# A minibinder against a bacterial CMD domain protein

Target, a bacterial CMD domain protein: MTIFETTALQISGISETSKIGKIISKRSEIFKMSQKAENSVIFPRVCGAFPHELRAWIACYISKKANHIKLANKFLKNANKNATWTNPNCNTKIDLKILISFVDKVSNNTKDVEAKDITILQKAGLADEDIVRLCQLIAFVSFQIRVITGLELVNRGKNE

Starting binder, 84 residues: GDDKLDKLIKAVKAFARDLGYIFNQNEDLMEEIIEEYEEEEDDEEEEEELKEIAKELEALYKEFLEDAPESVIKVLKILAKAKK

Computed backbone of the complex, before any changes:
Amino acid sequence: MTIFETTALQISGISETSKIGKIISKRSEIFKMSQKAENSVIFPRVCGAFPHELRAWIACYISKKANHIKLANKFLKNANKNATWTNPNCNTKIDLKILISFVDKVSNNTKDVEAKDITILQKAGLADEDIVRLCQLIAFVSFQIRVITGLELVNRGKNE
Amino acid sequence: GDDKLDKLIKAVKAFARDLGYIFNQNEDLMEEIIEEYEEEEDDEEEEEELKEIAKELEALYKEFLEDAPESVIKVLKILAKAKK
Repeated sequence: MTIFETTALQISGISETSKIGKIISKRSEIFKMSQKAENSVIFPRVCGAFPHELRAWIACYISKKANHIKLANKFLKNANKNATWTNPNCNTKIDLKILISFVDKVSNNTKDVEAKDITILQKAGLADEDIVRLCQLIAFVSFQIRVITGLELVNRGKNE
Repeated sequence: GDDKLDKLIKAVKAFARDLGYIFNQNEDLMEEIIEEYEEEEDDEEEEEELKEIAKELEALYKEFLEDAPESVIKVLKILAKAKK
């Protein structure tokens, strides 16, 4: 896989042969690191409470809420909001409304996150490990949206 | 258990540092791309467009600075405090 097949460069529409693509090739390692980070949060070997398809759905939701439709559609291809796992560490299927409320707060109102938000998730049946996994996923998607938005800004009009 | 949580916390802290590094490198890359365009451009309309792009990038990066690593670190601190 070349870096131009990574999510960041695919969604940004930056080609290997373009002037921007040639500049980007000189810093290829950061795009490889980004893709590795994406794979680790969307397709981990140890899912915990969040199977791959639910992780993709959460990523799609965050992207859509941020109005990045192209990225949302990318995640949508692997998404299923009703995906569940029988996992010894997951006591119950989480209420999607509780999950969405936390996702919205962490992704859009990070400063307002409090201990009571964590308690709500714990009472809904999430283990502490799963709360950490959820935050890791949210943080990555927030990060990826900004990286892609910046790439789109520099790509508009100049290379074609 | 607690041992599994501690290992996960350690891995997620490293993950957050990696995101910060990648983000800073991306910011530098965007500046480099804008500089390359400015060196080639002698069209007044294109120069003004590049200034607007740079302004939008600055706003984008300013808005982001309080996001990904900070949210993870905040949650980790809350969970560590409750672990007692």

The site is mostly helical. Target V132, F140, F143, V147 and V154 form a nonpolar stretch, flanked by I20, I23 and M33 and bordered by charged residues such as R27, D128, R146 and K158. The binder lays two helices across it.

However plausible they seem, all structures and binding effects here are computed, not measured. Each mutant is made from the template, the best design so far, and compared with it.

## Helix 1 and the target's N-terminal region

Where does I22→Q + Q25→E + Y37→N belong: stronger binder, weaker binder or no change?

Prediction: Much weaker binder. In the template, binder I22 rests on target M33 and F143, Q25 hydrogen-bonds to target R27, and Y37 lies against target I20 and K158 while bonding to the V154 backbone. The mutant cannot be placed reliably. Lost nonpolar bulk is a possible cause, but no single change can be blamed.

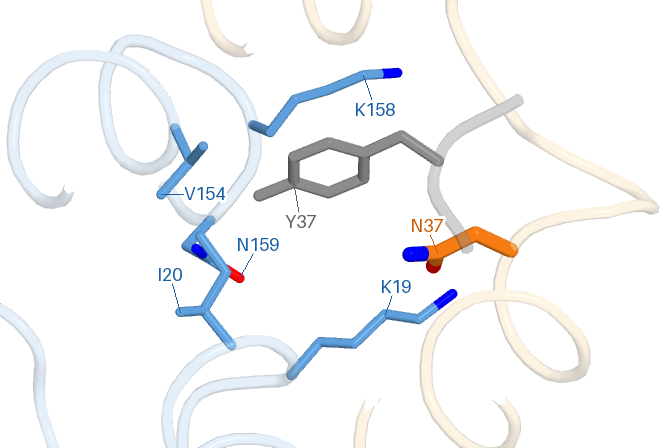
Y37→N laid onto the template's pose near target I20, V154 and K158, with the old side chain gray, the new one orange and target residues blue. These views use one predicted model apiece and draw its polar contacts as dashes; some don't hold up in repeat predictions, and the text doesn't count them.

Is the interaction likely to be reinforced by M30→S + E32→W + I33→F?

Prediction: No, likely undermined severely. Binder M30 and I33 normally cover a patch including target I20, I23, L151 and V154, while binder E32 forms a salt bridge with target R27. No dependable pose emerges. Serine may leave a gap, and the two aromatics may crowd the patch while giving up the charge pair.

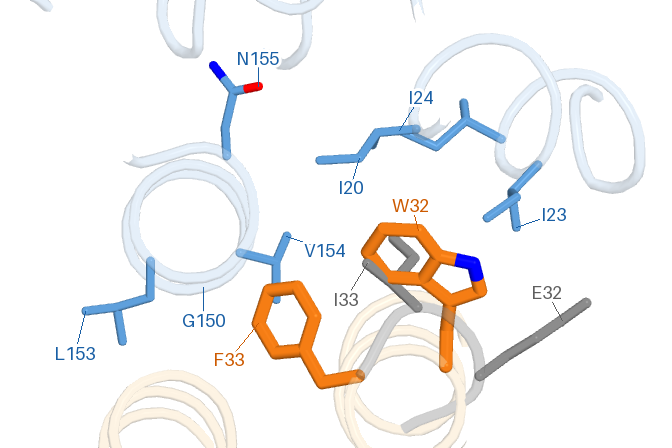
I33→F and E32→W laid onto the template's pose, with target I20, I23, I24 and V154.

Does I22→Y + E36→D strengthen or weaken the complex?

Prediction: It does neither, so the template stays. Binder Y22 meets target M33 and F143 as isoleucine does, and D36 still reaches target I23. Binder D18 and Y21 lose touch with target M33, but position 22 appears to have room for a ring.

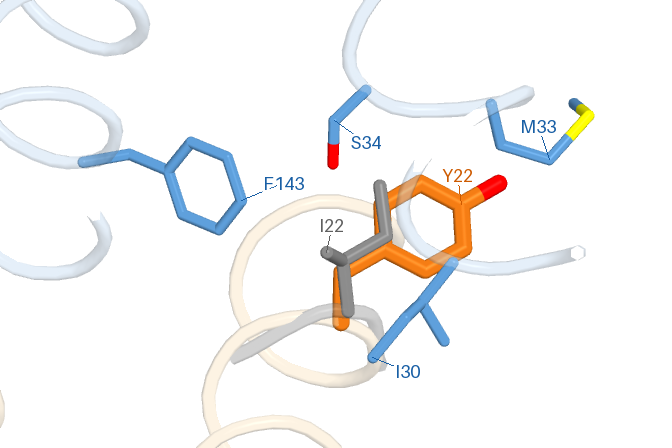
I22→Y beside target I30, M33, S34 and F143.

## The central stretch and its flanks

Compared with the template, does L19→M + E56→D have improved binding?

Prediction: No, binding declines. Binder L19 sits against target F140 and F143, whereas methionine trades F140 for A139. The shorter D56 stays on target L153 but loses the salt bridge to R156. Either loss could contribute.

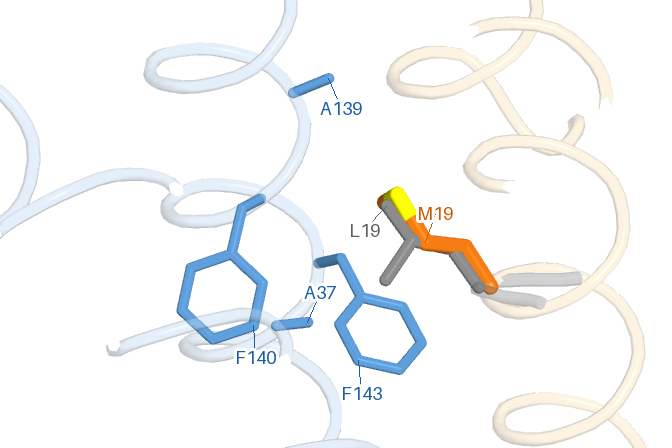
L19→M among target A37, A139, F140 and F143.

How does L8→A + E36→G + L50→E alter the way the binder recognises the target?

Prediction: Recognition worsens sharply. Binder A8 keeps target E129 and V132 but falls short of R133, and G36 lets go of target I23. Position 50 has no lasting target contact before or after. Glycine in a helix and a charge replacing leucine may also unsettle the binder's own fold.

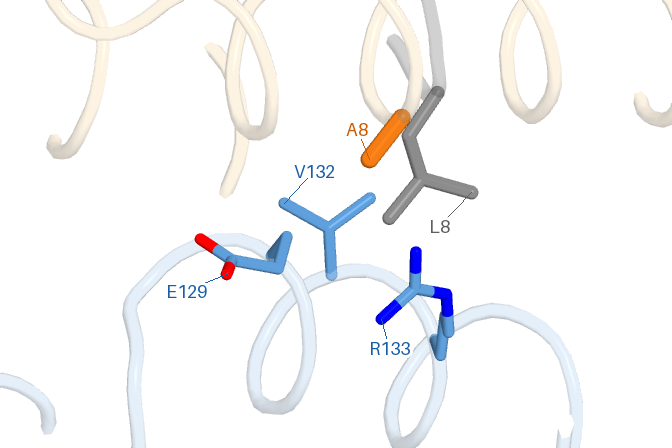
L8→A facing target E129, V132 and R133.

Which bin fits L8→A + I22→Q: stronger binder, weaker binder or no change?

Prediction: Weaker binder. Binder A8 again misses target R133. Q22 retains target M33 and F143 and adds a hydrogen bond to the S34 backbone, while binder Q25 loses its backbone bond with target R27. The new bond apparently does not repay the reduced nonpolar packing.

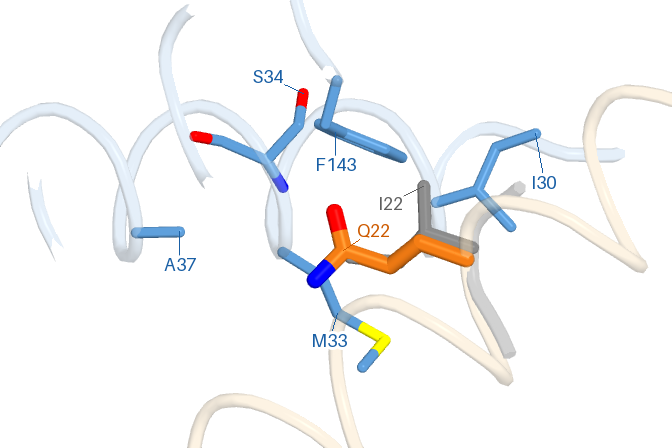
I22→Q with target M33, S34 and F143.

Is Y21→I + F64→I + L79→V likely to reinforce the interaction?

Prediction: No, it likely undermines it. Binder position 21 loses target M33, and position 64 loses target F143 while keeping R146. V79 holds target D128 and adds V132, but binder Q25 no longer hydrogen-bonds to target R27. The two rings may provide reach that isoleucine lacks.

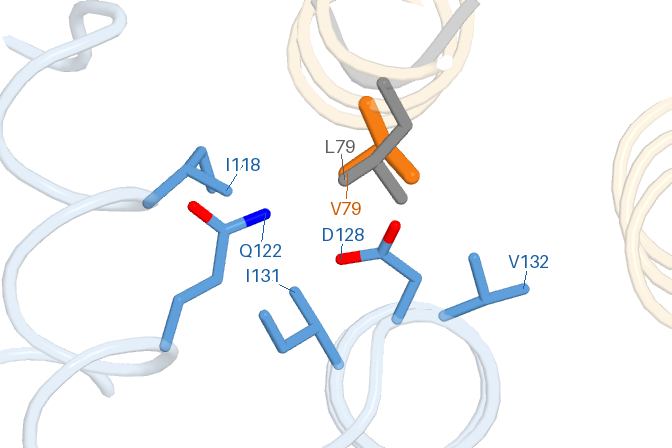
L79→V near target I118, D128, I131 and V132.

Is the complex strengthened or weakened by I22→W + I33→L + L79→R?

Prediction: Greatly weakened. In the template, binder I22 touches target M33 and F143, I33 touches target I20, I23 and V154, and L79 touches target D128. Arginine might seem a natural partner for that aspartate, but the mutant's placement is too uncertain to show such a pair or explain the decline.

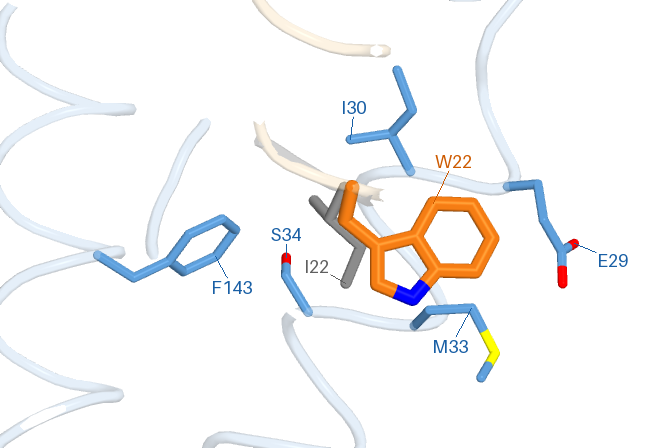
I22→W beside target I30, M33, S34 and F143.

Does the L5→Q + D18→E + Y37→H mutant bind better than the template?

Prediction: No, binding declines steeply. Binder L5 ordinarily lies on target D128 and E129, D18 on target M33, and Y37 on target I20 and K158. The new contacts cannot be trusted. Both mutants replacing Y37 lack a reliable pose, which hints that tyrosine matters, although each carries other changes.

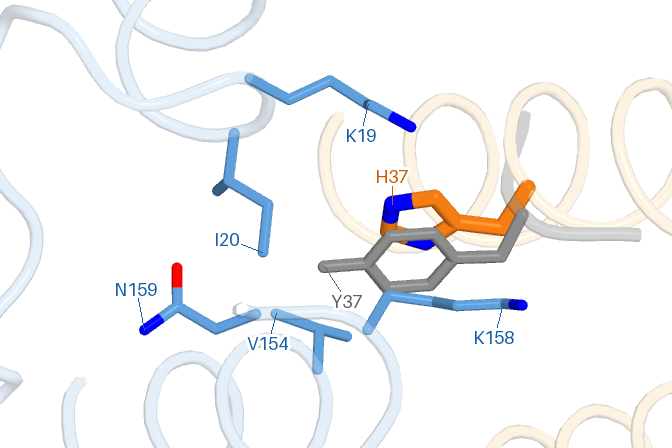
Y37→H near target K19, I20, V154 and K158.

## Along the target's C-terminal helix

What does L57→M + V72→H do to recognition of the target?

Prediction: Recognition worsens. Binder M57 keeps leucine's partners, target G150 and L153. H72 presses against target C135, Q136 and A139, which valine only grazes. More contact need not help: a larger, polar ring may fit poorly here, though its effect is not isolated.

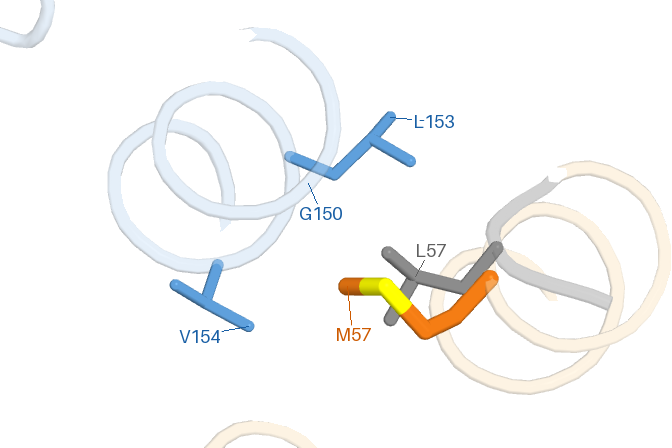
L57→M against target G150, L153 and V154.

Should I33→M + E46→D be classed as a stronger binder, a weaker binder or no change?

Prediction: Weaker binder. Methionine at binder position 33 keeps target I20, I23 and V154 and adds I24, while D46 loses the salt bridge to target K158. The cost may come from that bridge or from replacing a compact, branched side chain with a flexible one.

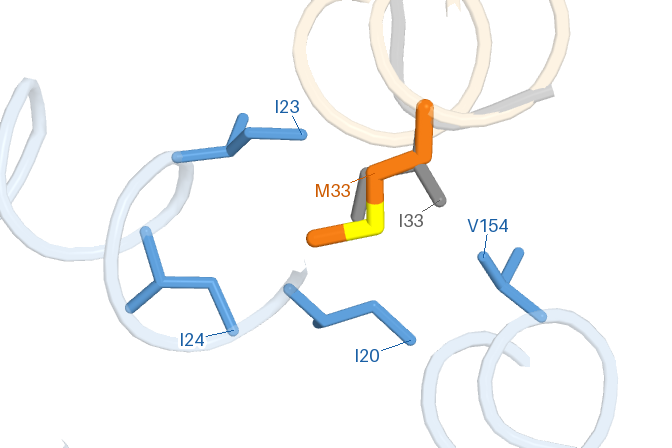
I33→M among target I20, I23, I24 and V154.

Is the interaction likely to be reinforced by D67→R + L79→M?

Prediction: No, likely left as is, and neither change is kept. Binder D67 only brushes target T110 and R146; arginine hydrogen-bonds to the target S107 backbone but brings its positive charge near R146. M79 extends from target D128 to I131 and V132. The added contacts and the repulsion may cancel.

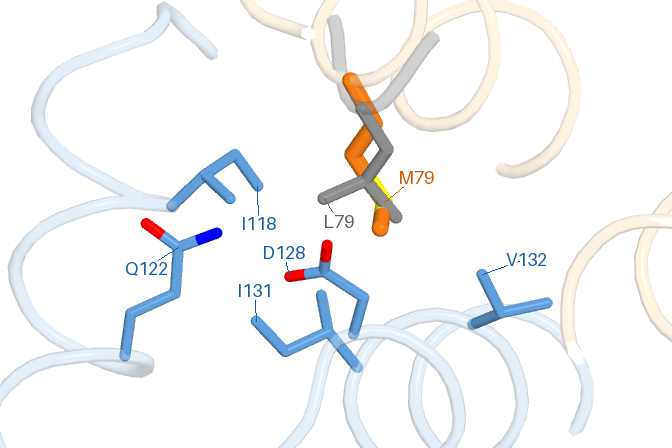
L79→M with target I118, D128, I131 and V132.

Does E40→V + E56→Q make the complex stronger or weaker?

Prediction: Neither, so the template stands. The binder gives up salt bridges to target K19 and R156, although Q56 still rests on target L153. Binder E49 now pairs with target R156, perhaps compensating. These two original bridges appear dispensable in this setting.

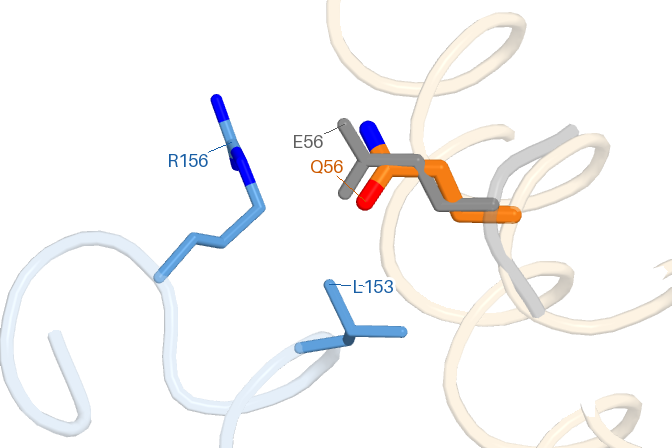
E56→Q beside target L153 and R156.

Relative to the template, is binding improved by E49→S + L60→F + D67→E?

Prediction: No, binding declines. Binder S49 loses a faint contact with target R156, F60 keeps target R146 and T149, and E67 gains a salt bridge to target R146. These contacts do not readily explain the decline.

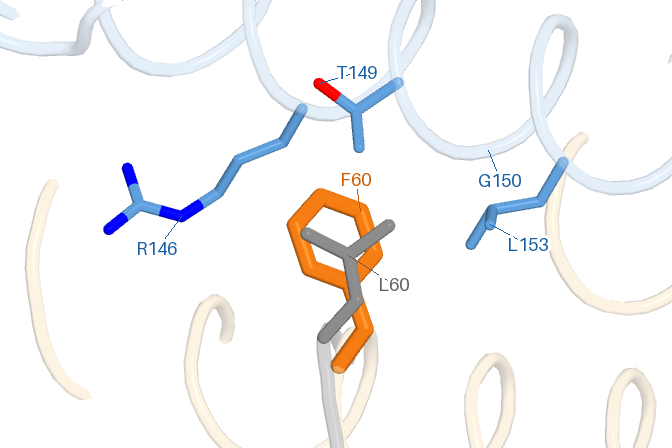
L60→F near target R146, T149, G150 and L153.

How does E27→F + A68→I affect recognition of the target?

Prediction: Recognition improves, and this mutant becomes the template. Binder A68 touches target A139, whereas the larger isoleucine reaches S107 and S142. Binder S71 also gains a hydrogen bond to the target V106 backbone. Position 27 goes from no lasting contact to skimming target R146. Better filling around position 68 is a reasonable explanation, but the two changes are not tested separately.

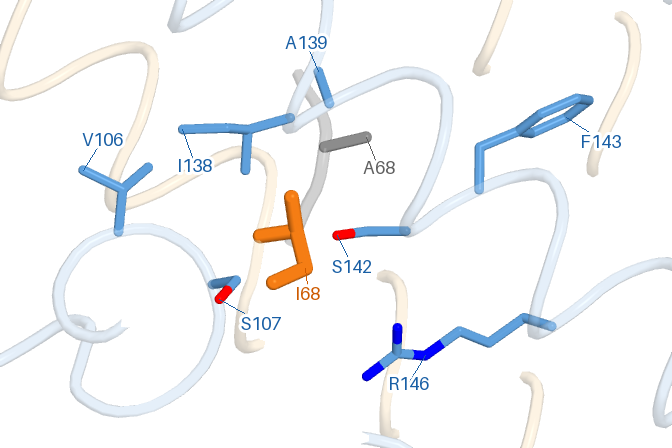
A68→I among target V106, S107, A139 and S142.

Where does F23→A + M30→Q + A82→M belong: stronger binder, weaker binder or no change?

Prediction: Stronger binder, and all three changes join the template. Binder A23 keeps target F143 but gives up R146 and V147. Q30 preserves methionine's packing against target G150, L151 and V154 and hydrogen-bonds to the V147 backbone. M82 reaches target A115 and I118, where alanine makes no lasting contact, and binder Y61 now meets target V147. Together these gains plausibly outweigh the lost ring contacts.

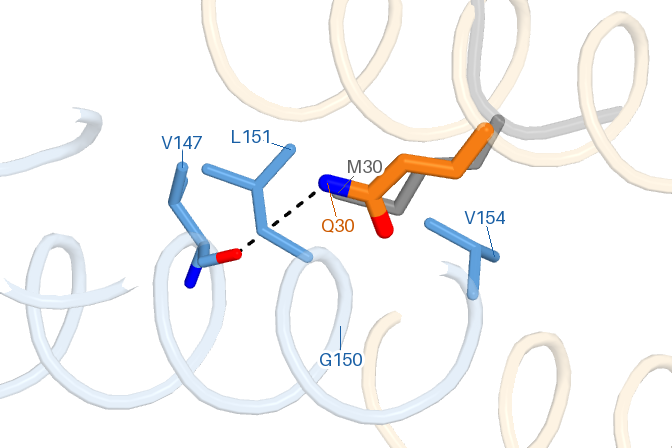
M30→Q against target V147, G150, L151 and V154.

## The acidic edge at target D128 and E129

Is D2→L + K4→T + L79→I likely to reinforce the interaction?

Prediction: No, it likely leaves it as is, and the template is retained. Binder position 2 stays clear of the target, and position 4 still only grazes target E129. I79 keeps target D128 and I131 but loses I118, while binder K83 gains contact with target D128. These small shifts seem to balance.

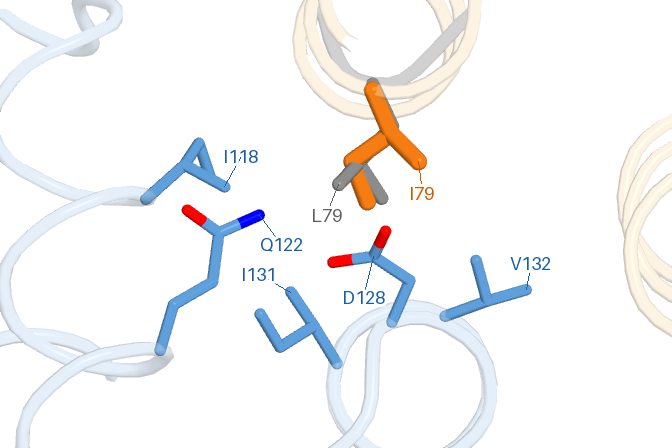
L79→I near target I118, D128, I131 and V132.

## The whole interface

The best design overall: GDDKLDKLIKAVKAFARDLGYIANQNFDLQEEIIEEYEEEEDDEEEEEELKEIAKELEALYKEFLEDIPESVIKVLKILAKMKK

It carries F23→A + E27→F + M30→Q + A68→I + A82→M and is predicted to bind far better than the starting binder.

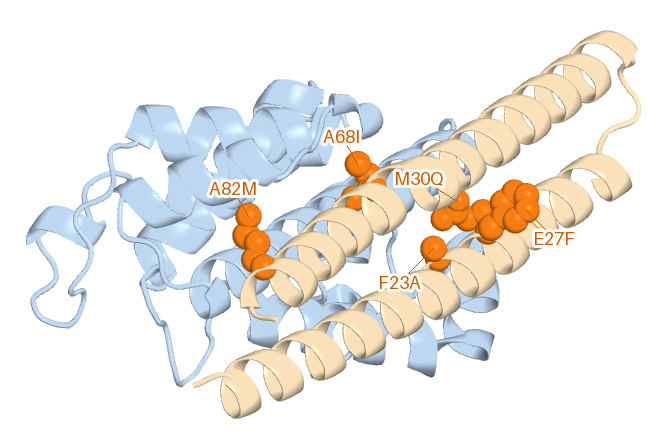
The final complex, with the target pale blue, the binder pale orange and side chains that differ from the start as orange spheres.

The predictions favor broad nonpolar coverage from both binder helices. On helix 1, L8 and V12 cover target V132, F15 and L19 meet target F140, and isoleucine or tyrosine at 22 spans target M33 and F143. Binder I33 and Y37 cover the area around target I20, while Q25 supplies hydrogen bonds to target R27. On helix 2, aromatic F64 reaches target F143, and position 79 appears to accept leucine, isoleucine or methionine.

The favored additions, each seen only in combination, include larger nonpolar side chains at binder 68 and 82 and a glutamine at 30 that both packs and hydrogen-bonds, accompanied by A23 and F27. The predictions argue against combinations that shrink binder L8, Y37 or F64, reshape L19 or I33, or put histidine at 72. An extra salt bridge or hydrogen bond is no guarantee of better predicted binding, and the surrounding packing should be preserved along with it.